Side-chain swaps in a nanobody directed at an actinomycete RraB-domain protein

A binder at this site had to accommodate exposed aromatic and aliphatic side chains interspersed with carboxylates, covering the former without leaving the latter short of polar partners. The target was a regulator of ribonuclease activity B domain-containing protein from Actinomycetes, and the binder was a nanobody of 125 residues. All structures and binding effects were computed, and none was measured.

Target sequence: MGLFKRRPPAPVTGHAGDDATLAQLVRLRVDLTRPRLWEHFLYCADAAGQRFLEARARHAGWDVAAVASGHGIVASRADLPVDASTVPEARTFFESLAAHVDGGEYDGWGAEGD

Starting nanobody: QVQLVESGGGSVQAGGSLRLSCAASGYTRSIKIVGWFRQAPGKEREGVAALLVRVGRTYYADSVKGRFTVSLDNAKNTVYLQMNSLKPEDTALYYCAAALLHLRDVLLPDYYDYWGQGTQVTVSA

Co-folded model of the target and the binder:
Amino acid sequence: MGLFKRRPPAPVTGHAGDDATLAQLVRLRVDLTRPRLWEHFLYCADAAGQRFLEARARHAGWDVAAVASGHGIVASRADLPVDASTVPEARTFFESLAAHVDGGEYDGWGAEGD
Amino acid sequence: QVQLVESGGGSVQAGGSLRLSCAASGYTRSIKIVGWFRQAPGKEREGVAALLVRVGRTYYADSVKGRFTVSLDNAKNTVYLQMNSLKPEDTALYYCAAALLHLRDVLLPDYYDYWGQGTQVTVSA
Repeated sequence: MGLFKRRPPAPVTGHAGDDATLAQLVRLRVDLTRPRLWEHFLYCADAAGQRFLEARARHAGWDVAAVASGHGIVASRADLPVDASTVPEARTFFESLAAHVDGGEYDGWGAEGD
Repeated sequence: QVQLVESGGGSVQAGGSLRLSCAASGYTRSIKIVGWFRQAPGKEREGVAALLVRVGRTYYADSVKGRFTVSLDNAKNTVYLQMNSLKPEDTALYYCAAALLHLRDVLLPDYYDYWGQGTQVTVSA
């Protein structure tokens, strides 16, 4: 009985926000070794910036939807595990995209639980 | 630190309307999601509605779709739950909750970090 309640330690990336999100998922017993839907949130100042973010995220293999208010995108995929390898790679990519547009901001990510 | 205060609960006859308010204070810029939850006596707390604050996306439990609407007044740091066409089964203690992290399962209470004290809604037949 005790072993069925033990959680593995959360992955650590060195980024405080990402590490908090990973720790929450592990606390809630999400199996991070399995591929799952995760979403990344980016904002920008105008429609031109939004079109740039959409095109570049799609080219890199992300599914993209517009935010419902203001300008920005929600980029998602479901074919990767969400862990200490994939999370820093995605952060680097989305921070770079945000830096190319006026008002660009990468606001982190969330993942589907089990 | 985030503080949430609900208001607007009360008693109403079936078919009536109420608007609940959730006033947020403290580190409100860190809030990613505001959720509304309810708990009737003898039942588990259940998700009713949620708003992704920056994204503007909303989510609703099937039992309230078309009747309830969540909205935000940024200037007042206040989220509203407009409840129309109320039914006796909507009777519950209603809570607002805030999540500081993004998540996909927005109607699950376990993902929320801060909670209000609750406001009672009573719908009579």

Numbering is sequential along each chain rather than by an antibody scheme. Initially, the binder's CDR2 lay against target F41, Y43 and V67, its CDR3 reached from a helix bearing target Q24 to the strand around W109, and its CDR1 residue K32 paired with target D107. Each mutant was compared with the baseline, the best design up to that point.

1. The R104→Q mutant's affinity was estimated to be lower than the baseline's. In CDR3, arginine had lain against target L37, E39, A111 and E112. Glutamine kept the latter two but exchanged L37 and E39 for L25 and G113, while binder D105 lost its hydrogen bond to the target G113 backbone. These shifted contacts may have seated the loop less well.

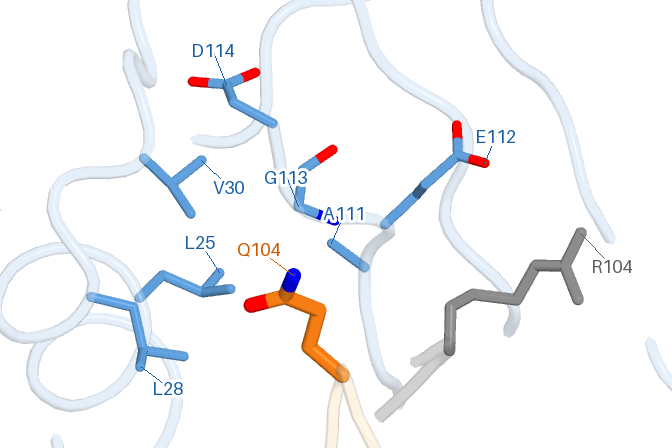
R104→Q near target L25, A111, E112 and G113, with the old side chain gray, the new one orange and target residues blue. These views use one predicted model apiece and draw its polar contacts as dashes; the text follows the consensus of the predictions, so the two can differ.

2. There was reason to expect that R57→N would make binding neither stronger nor weaker. This CDR2 position gave up a salt bridge with target E39 and gained a hydrogen bond to the target A68 backbone. Either the new bond compensated, or the ion pair had contributed little.

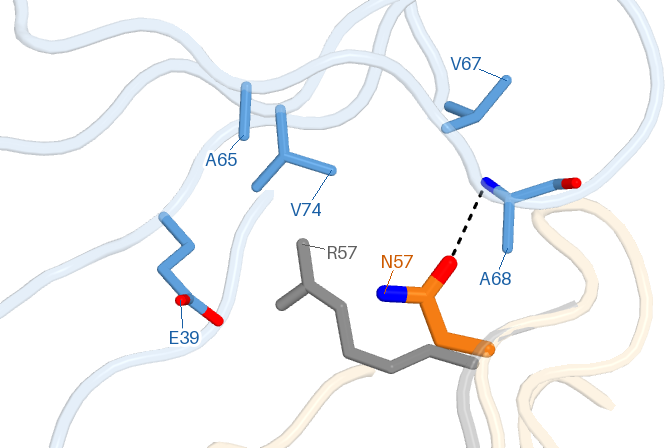
R57→N with target E39, V67 and A68.

3. The modelled interaction of the R54→F mutant lost much of the baseline's strength. In CDR2, arginine had both rested on target Y43 and formed a salt bridge with target E105. Phenylalanine made broader nonpolar contact, with target F41, L42 and Y43, but this apparently could not replace the charge pairing.

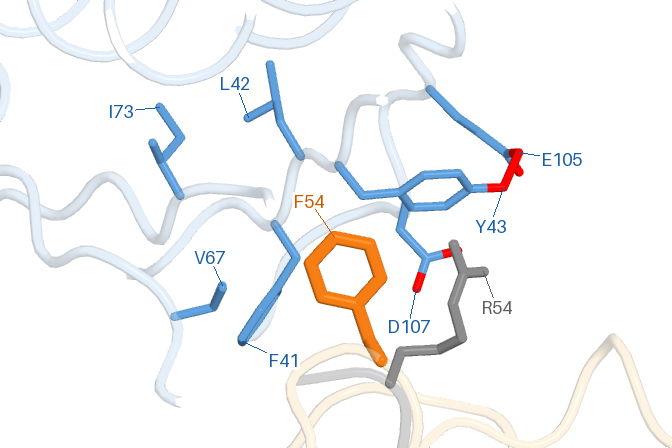
R54→F with target F41, L42, Y43 and E105.

4. G56→R gave a worse predicted binder. The CDR2 glycine had only grazed target A68 and S69. Arginine settled against S69, and binder R57 gained contact with target V74, so the contacts did not explain the loss. Glycine may have allowed a backbone conformation less accessible to other residues.

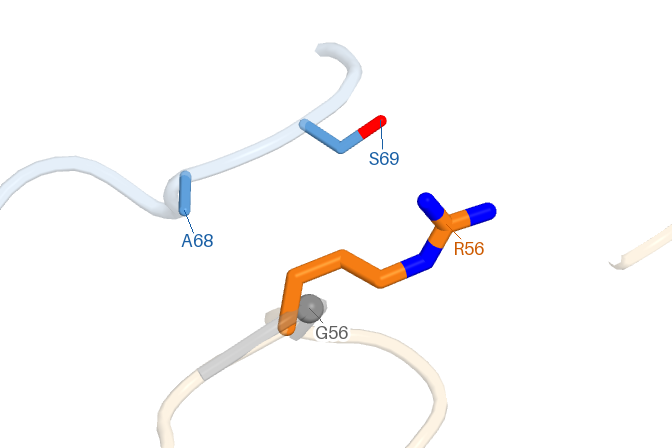
G56→R beside target A68 and S69.

5. Per the model, R57→Y probably enhanced recognition of the target. In place of the salt bridge to target E39, tyrosine lay across target V67, A68 and V74 and hydrogen-bonded to the A66 backbone. A ring plausibly suited these small nonpolar side chains better than a flexible cation did. The swap was carried forward.

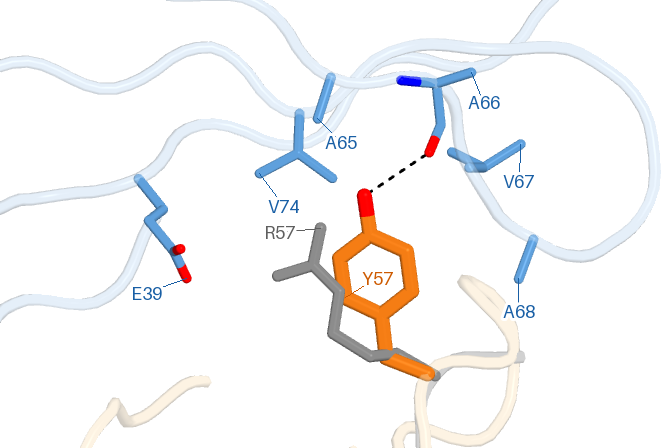
R57→Y with target E39, A66, V67, A68 and V74.

6. The affinity of the L101→T mutant was estimated to be close to the baseline's. The CDR3 leucine had leaned on A20 and Q24 of the target helix, whereas threonine hydrogen-bonded to Q24. Modest nonpolar contact and a polar bond seemed interchangeable here, and leucine was retained.

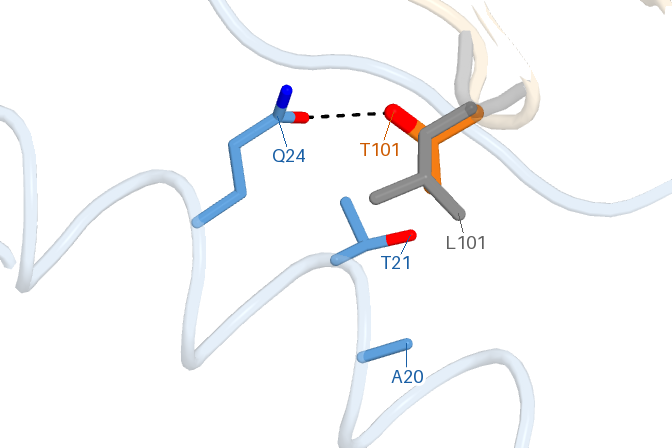
L101→T beside target A20, T21 and Q24.

7. L103→N was expected to make binding stronger, and it entered the baseline. In CDR3, leucine had scarcely reached target G110, and asparagine only brushed G110 and A111, so direct contacts offered little explanation. Elsewhere, binder D110 came to rest on target L28, which suggested a small adjustment of the loop.

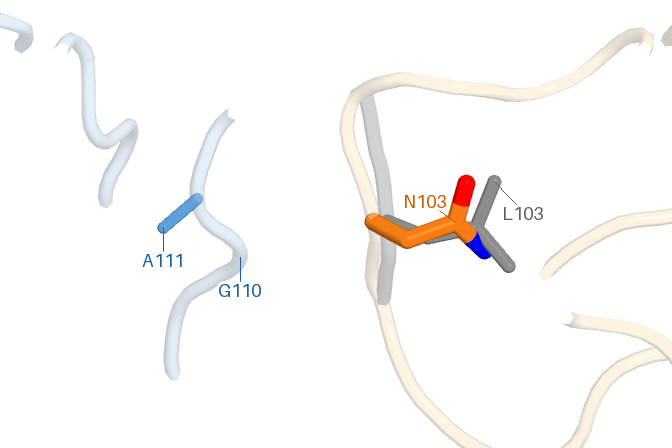
L103→N near target G110 and A111.

8. With R54→L, the computed interaction fell far below the baseline in strength. Leucine still touched target Y43 but could not pair with target E105, and binder V55 lost its own contact with Y43. As with phenylalanine, hydrophobic contact seemed a poor substitute for the salt bridge.

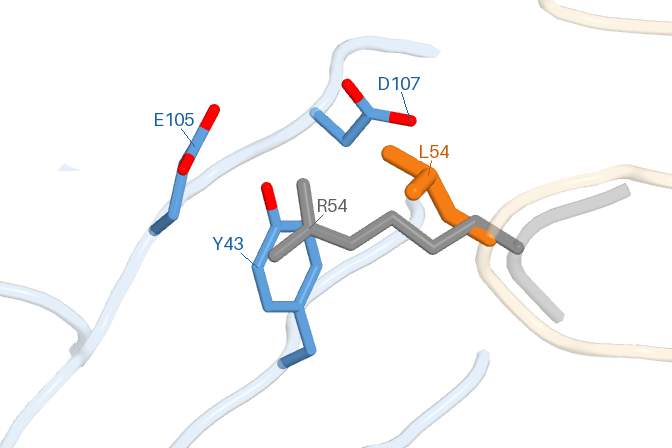
R54→L with target Y43, E105 and D107.

9. Y57→F brought no appreciable change in predicted binding. Removing the hydroxyl eliminated the hydrogen bond to the target A66 backbone but preserved the contacts with target V67, A68 and V74. The ring therefore appeared to supply most of the benefit of tyrosine, which stayed in the baseline.

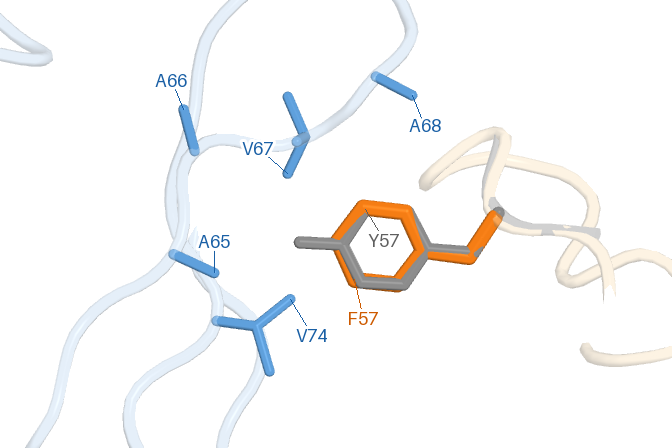
Y57→F with target A66, V67, A68 and V74.

10. According to the model, Y111→E probably impaired recognition. The CDR3 tyrosine had covered target Q24 and L28, whereas glutamate reached only L28. Three other contacts disappeared: the hydrogen bond from binder H102 to the target D107 side chain, the contact of binder R104 with target L37, and the bond from binder D105 to the target G113 backbone. The ring may thus have helped position much of the loop.

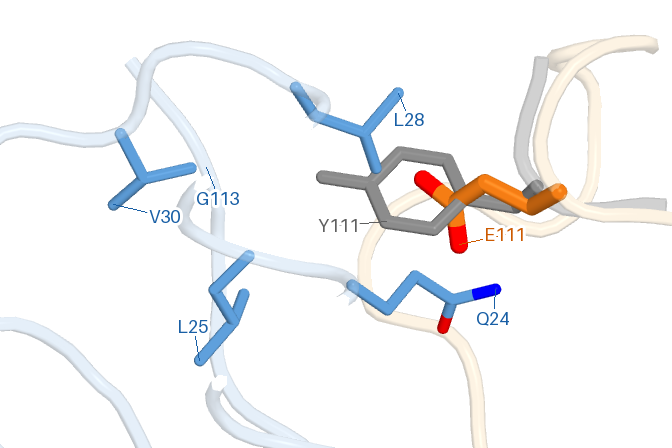
Y111→E with target Q24, L25, L28 and G113.

11. The D110→E mutant's estimated affinity was similar to that of the baseline. Both CDR3 residues rested on target L28 and carried the same charge. The extra methylene added no new partner, and the swap was not adopted.

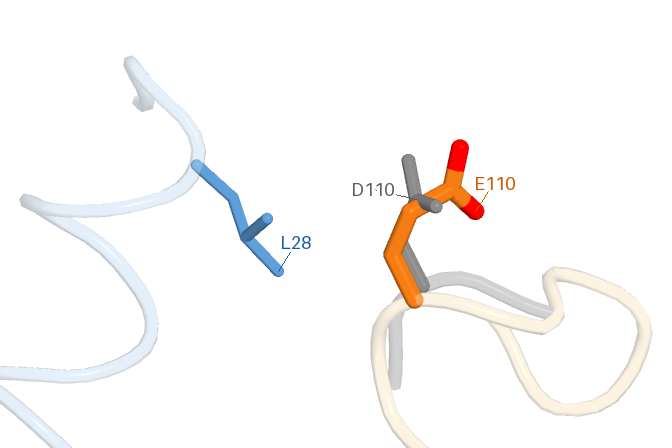
D110→E beside target L28.

12. There were grounds to expect that N103→K would weaken binding. Asparagine had skimmed target G110 and A111, and lysine made equally marginal contact with target Q24 and G110, finding no acidic partner. The contacts did not account for the decline, although both lysine and leucine at this position were now predicted to be inferior to the compact, neutral amide.

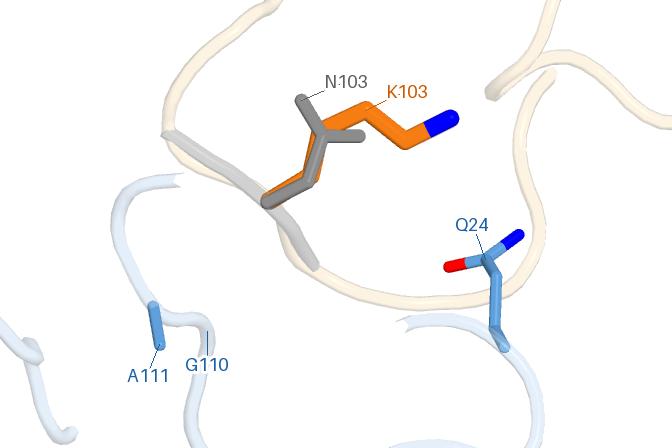
N103→K near target Q24, G110 and A111.

13. The modelled interaction of the H102→L mutant kept the strength of the baseline. In CDR3, histidine had contacted target F41 and W109 and hydrogen-bonded to both the side chain and backbone of target D107. Leucine lost those bonds but kept the aromatic neighbours and added target G108. Meanwhile, binder R54 gained a salt bridge with D107, and binder V55 traded packing against target Y43 for a backbone hydrogen bond to it. These rearrangements may have offset the loss, and histidine remained.

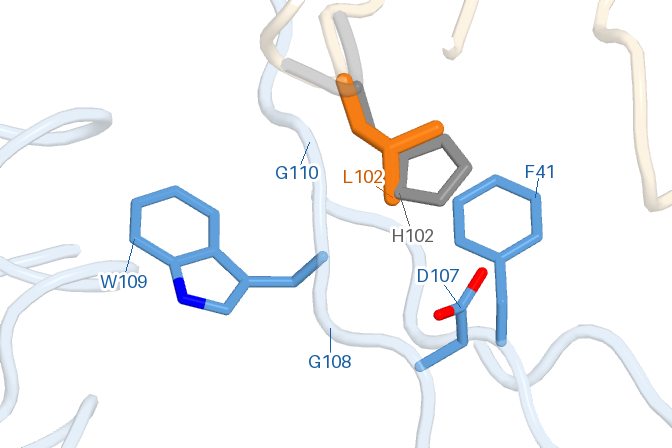
H102→L with target F41, D107, G108 and W109.

14. Y57→W left predicted binding about the same. Tryptophan kept the hydrogen bond to the target A66 backbone and the contact with V74, but lay on target A65 instead of V67 and A68. Binder V55 also reached target V74. The patch seemed to accept different rings without rewarding the larger one, so tyrosine was kept.

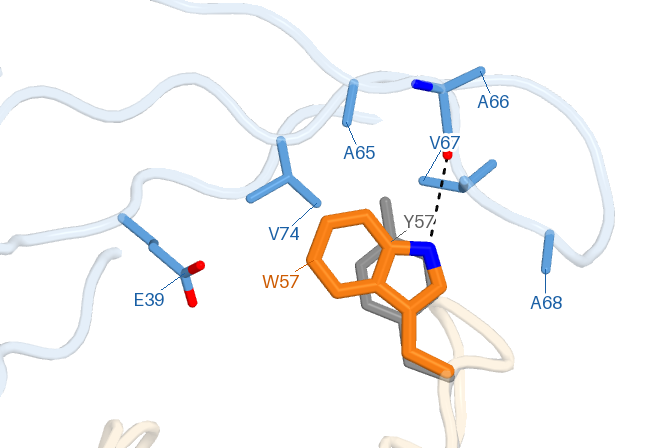
Y57→W with target A65, A66, V67, A68 and V74.

15. Per the model, R54→E probably impaired recognition severely. The mutant could not be placed reliably on the target, so its contacts were unknown. Where arginine had paired with target E105, a carboxylate would have faced that acid and the nearby D107, making repulsion a reasonable inference.

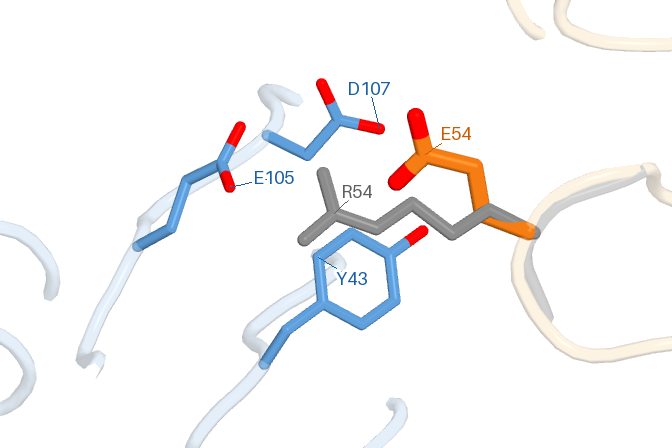
R54→E, laid onto the earlier design's pose, with target Y43, E105 and D107.

16. The affinity of the Y57→E mutant was estimated to be below the baseline's. Glutamate lost the hydrogen bond to target A66 and the packing against target V67 and V74, retaining only a glancing contact with A68. It presumably covered this nonpolar patch poorly, and its charge would not have suited the neighbourhood of target E39.

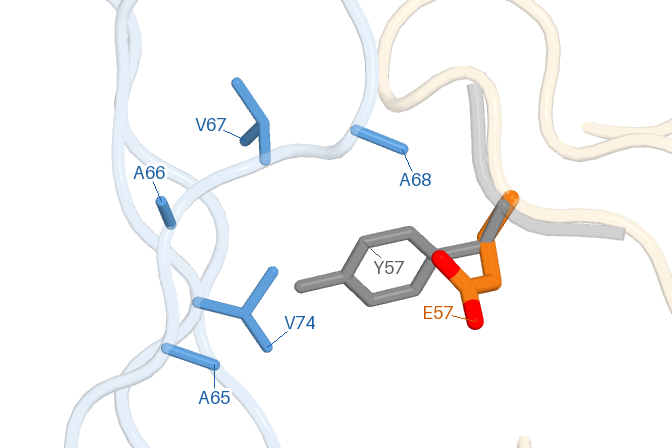
Y57→E with target A66, V67, A68 and V74.

17. R104→S was expected neither to strengthen nor to weaken binding, and was not retained. In this baseline, arginine formed a salt bridge with target E39 besides touching L37, A111 and E112. Serine lost L37 but hydrogen-bonded to E39, kept the other two contacts and made a backbone-to-backbone bond with A111. Binder D105 moved against the like-charged target E112. Positive charge thus seemed dispensable at 104. Serine's hold on E39 might explain why it fared better than glutamine, although the two were tried in different baselines.

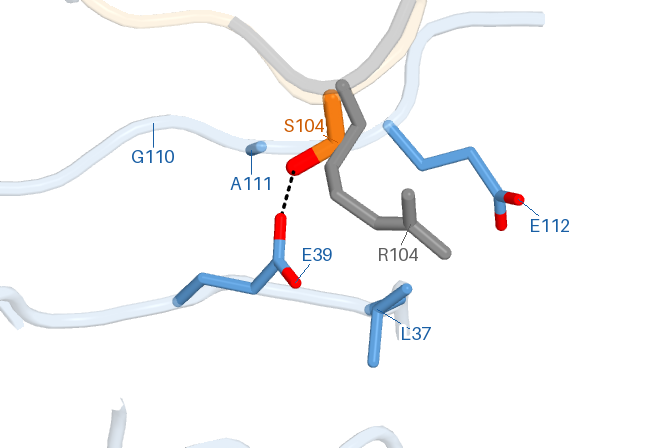
R104→S with target L37, E39, A111 and E112.

18. The computed interaction of the R54→I mutant lost a great deal of strength against the baseline. Like leucine, isoleucine touched target Y43 but forfeited the salt bridge to E105, and binder V55 again lost contact with Y43. The similar result with a differently branched side chain pointed to the missing charge more than to shape.

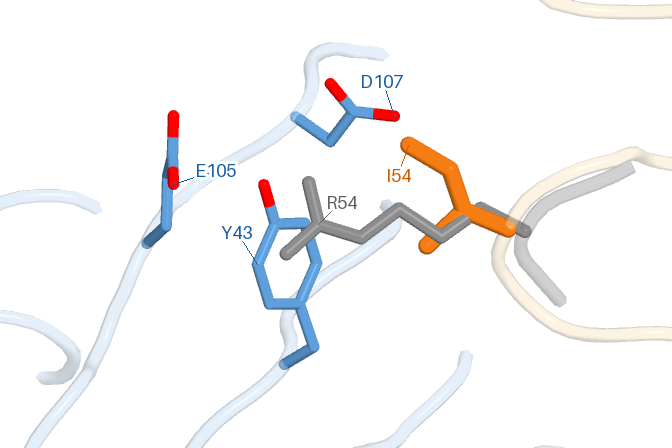
R54→I with target Y43, E105 and D107.

19. V55→A yielded a better predicted binder and was carried forward. The CDR2 valine had pressed against target F41, Y43 and V67. Alanine kept F41, V67 and the backbone-to-backbone bonds with target A68 and S69, while exchanging packing on Y43 for a hydrogen bond from its own backbone to that residue. The smaller side chain may have let the loop sit more snugly.

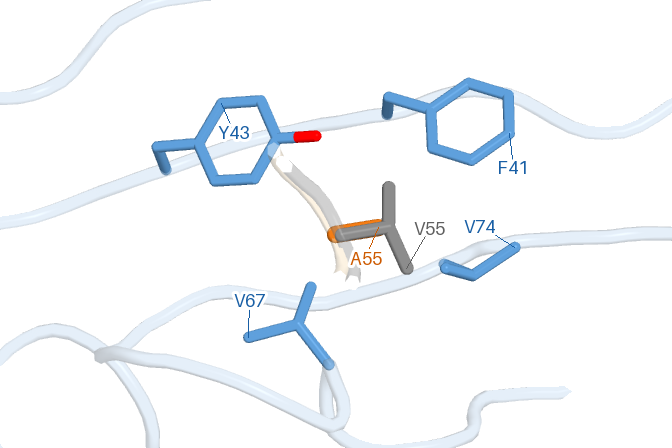
V55→A with target F41, Y43 and V67.

The best design overall carried V55→A/R57→Y/L103→N. It was predicted to bind far better than the starting nanobody, and its interface was modelled with confidence.

Final nanobody: QVQLVESGGGSVQAGGSLRLSCAASGYTRSIKIVGWFRQAPGKEREGVAALLVRAGYTYYADSVKGRFTVSLDNAKNTVYLQMNSLKPEDTALYYCAAALLHNRDVLLPDYYDYWGQGTQVTVSA

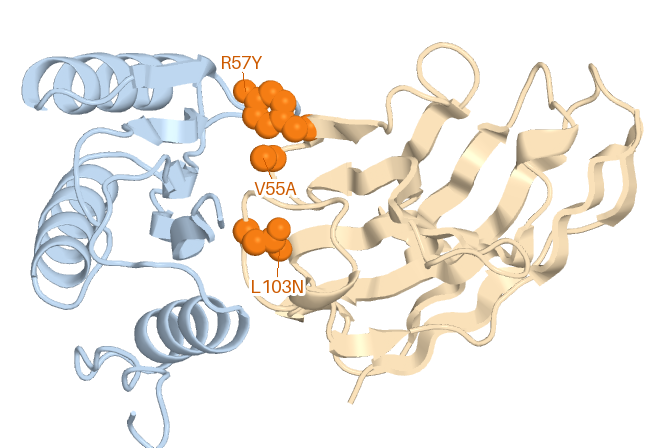
The final complex, with the target pale blue, the binder pale orange and the side chains that differ from the start as orange spheres.

In CDR2, the predictions favored above all an arginine at binder position 54, lying on target Y43 and paired with E105. They also favored a small side chain at 55 against target F41 and V67, glycine over arginine at 56, and any of the three rings tried at 57, near target V74. In CDR3, they favored a compact amide at 103 and tyrosine at 111 over target Q24 and L28. Binder 102 could be histidine or leucine against target F41 and W109, 104 was best served by residues that kept contact with target E39, and 101 and 110 tolerated the swaps tried. Binder K32, L52 and D105 also contributed contacts but were never varied. The main choices disfavored were hydrophobic or acidic replacements at 54, glutamate at 57 or 111, lysine at 103 and glutamine at 104.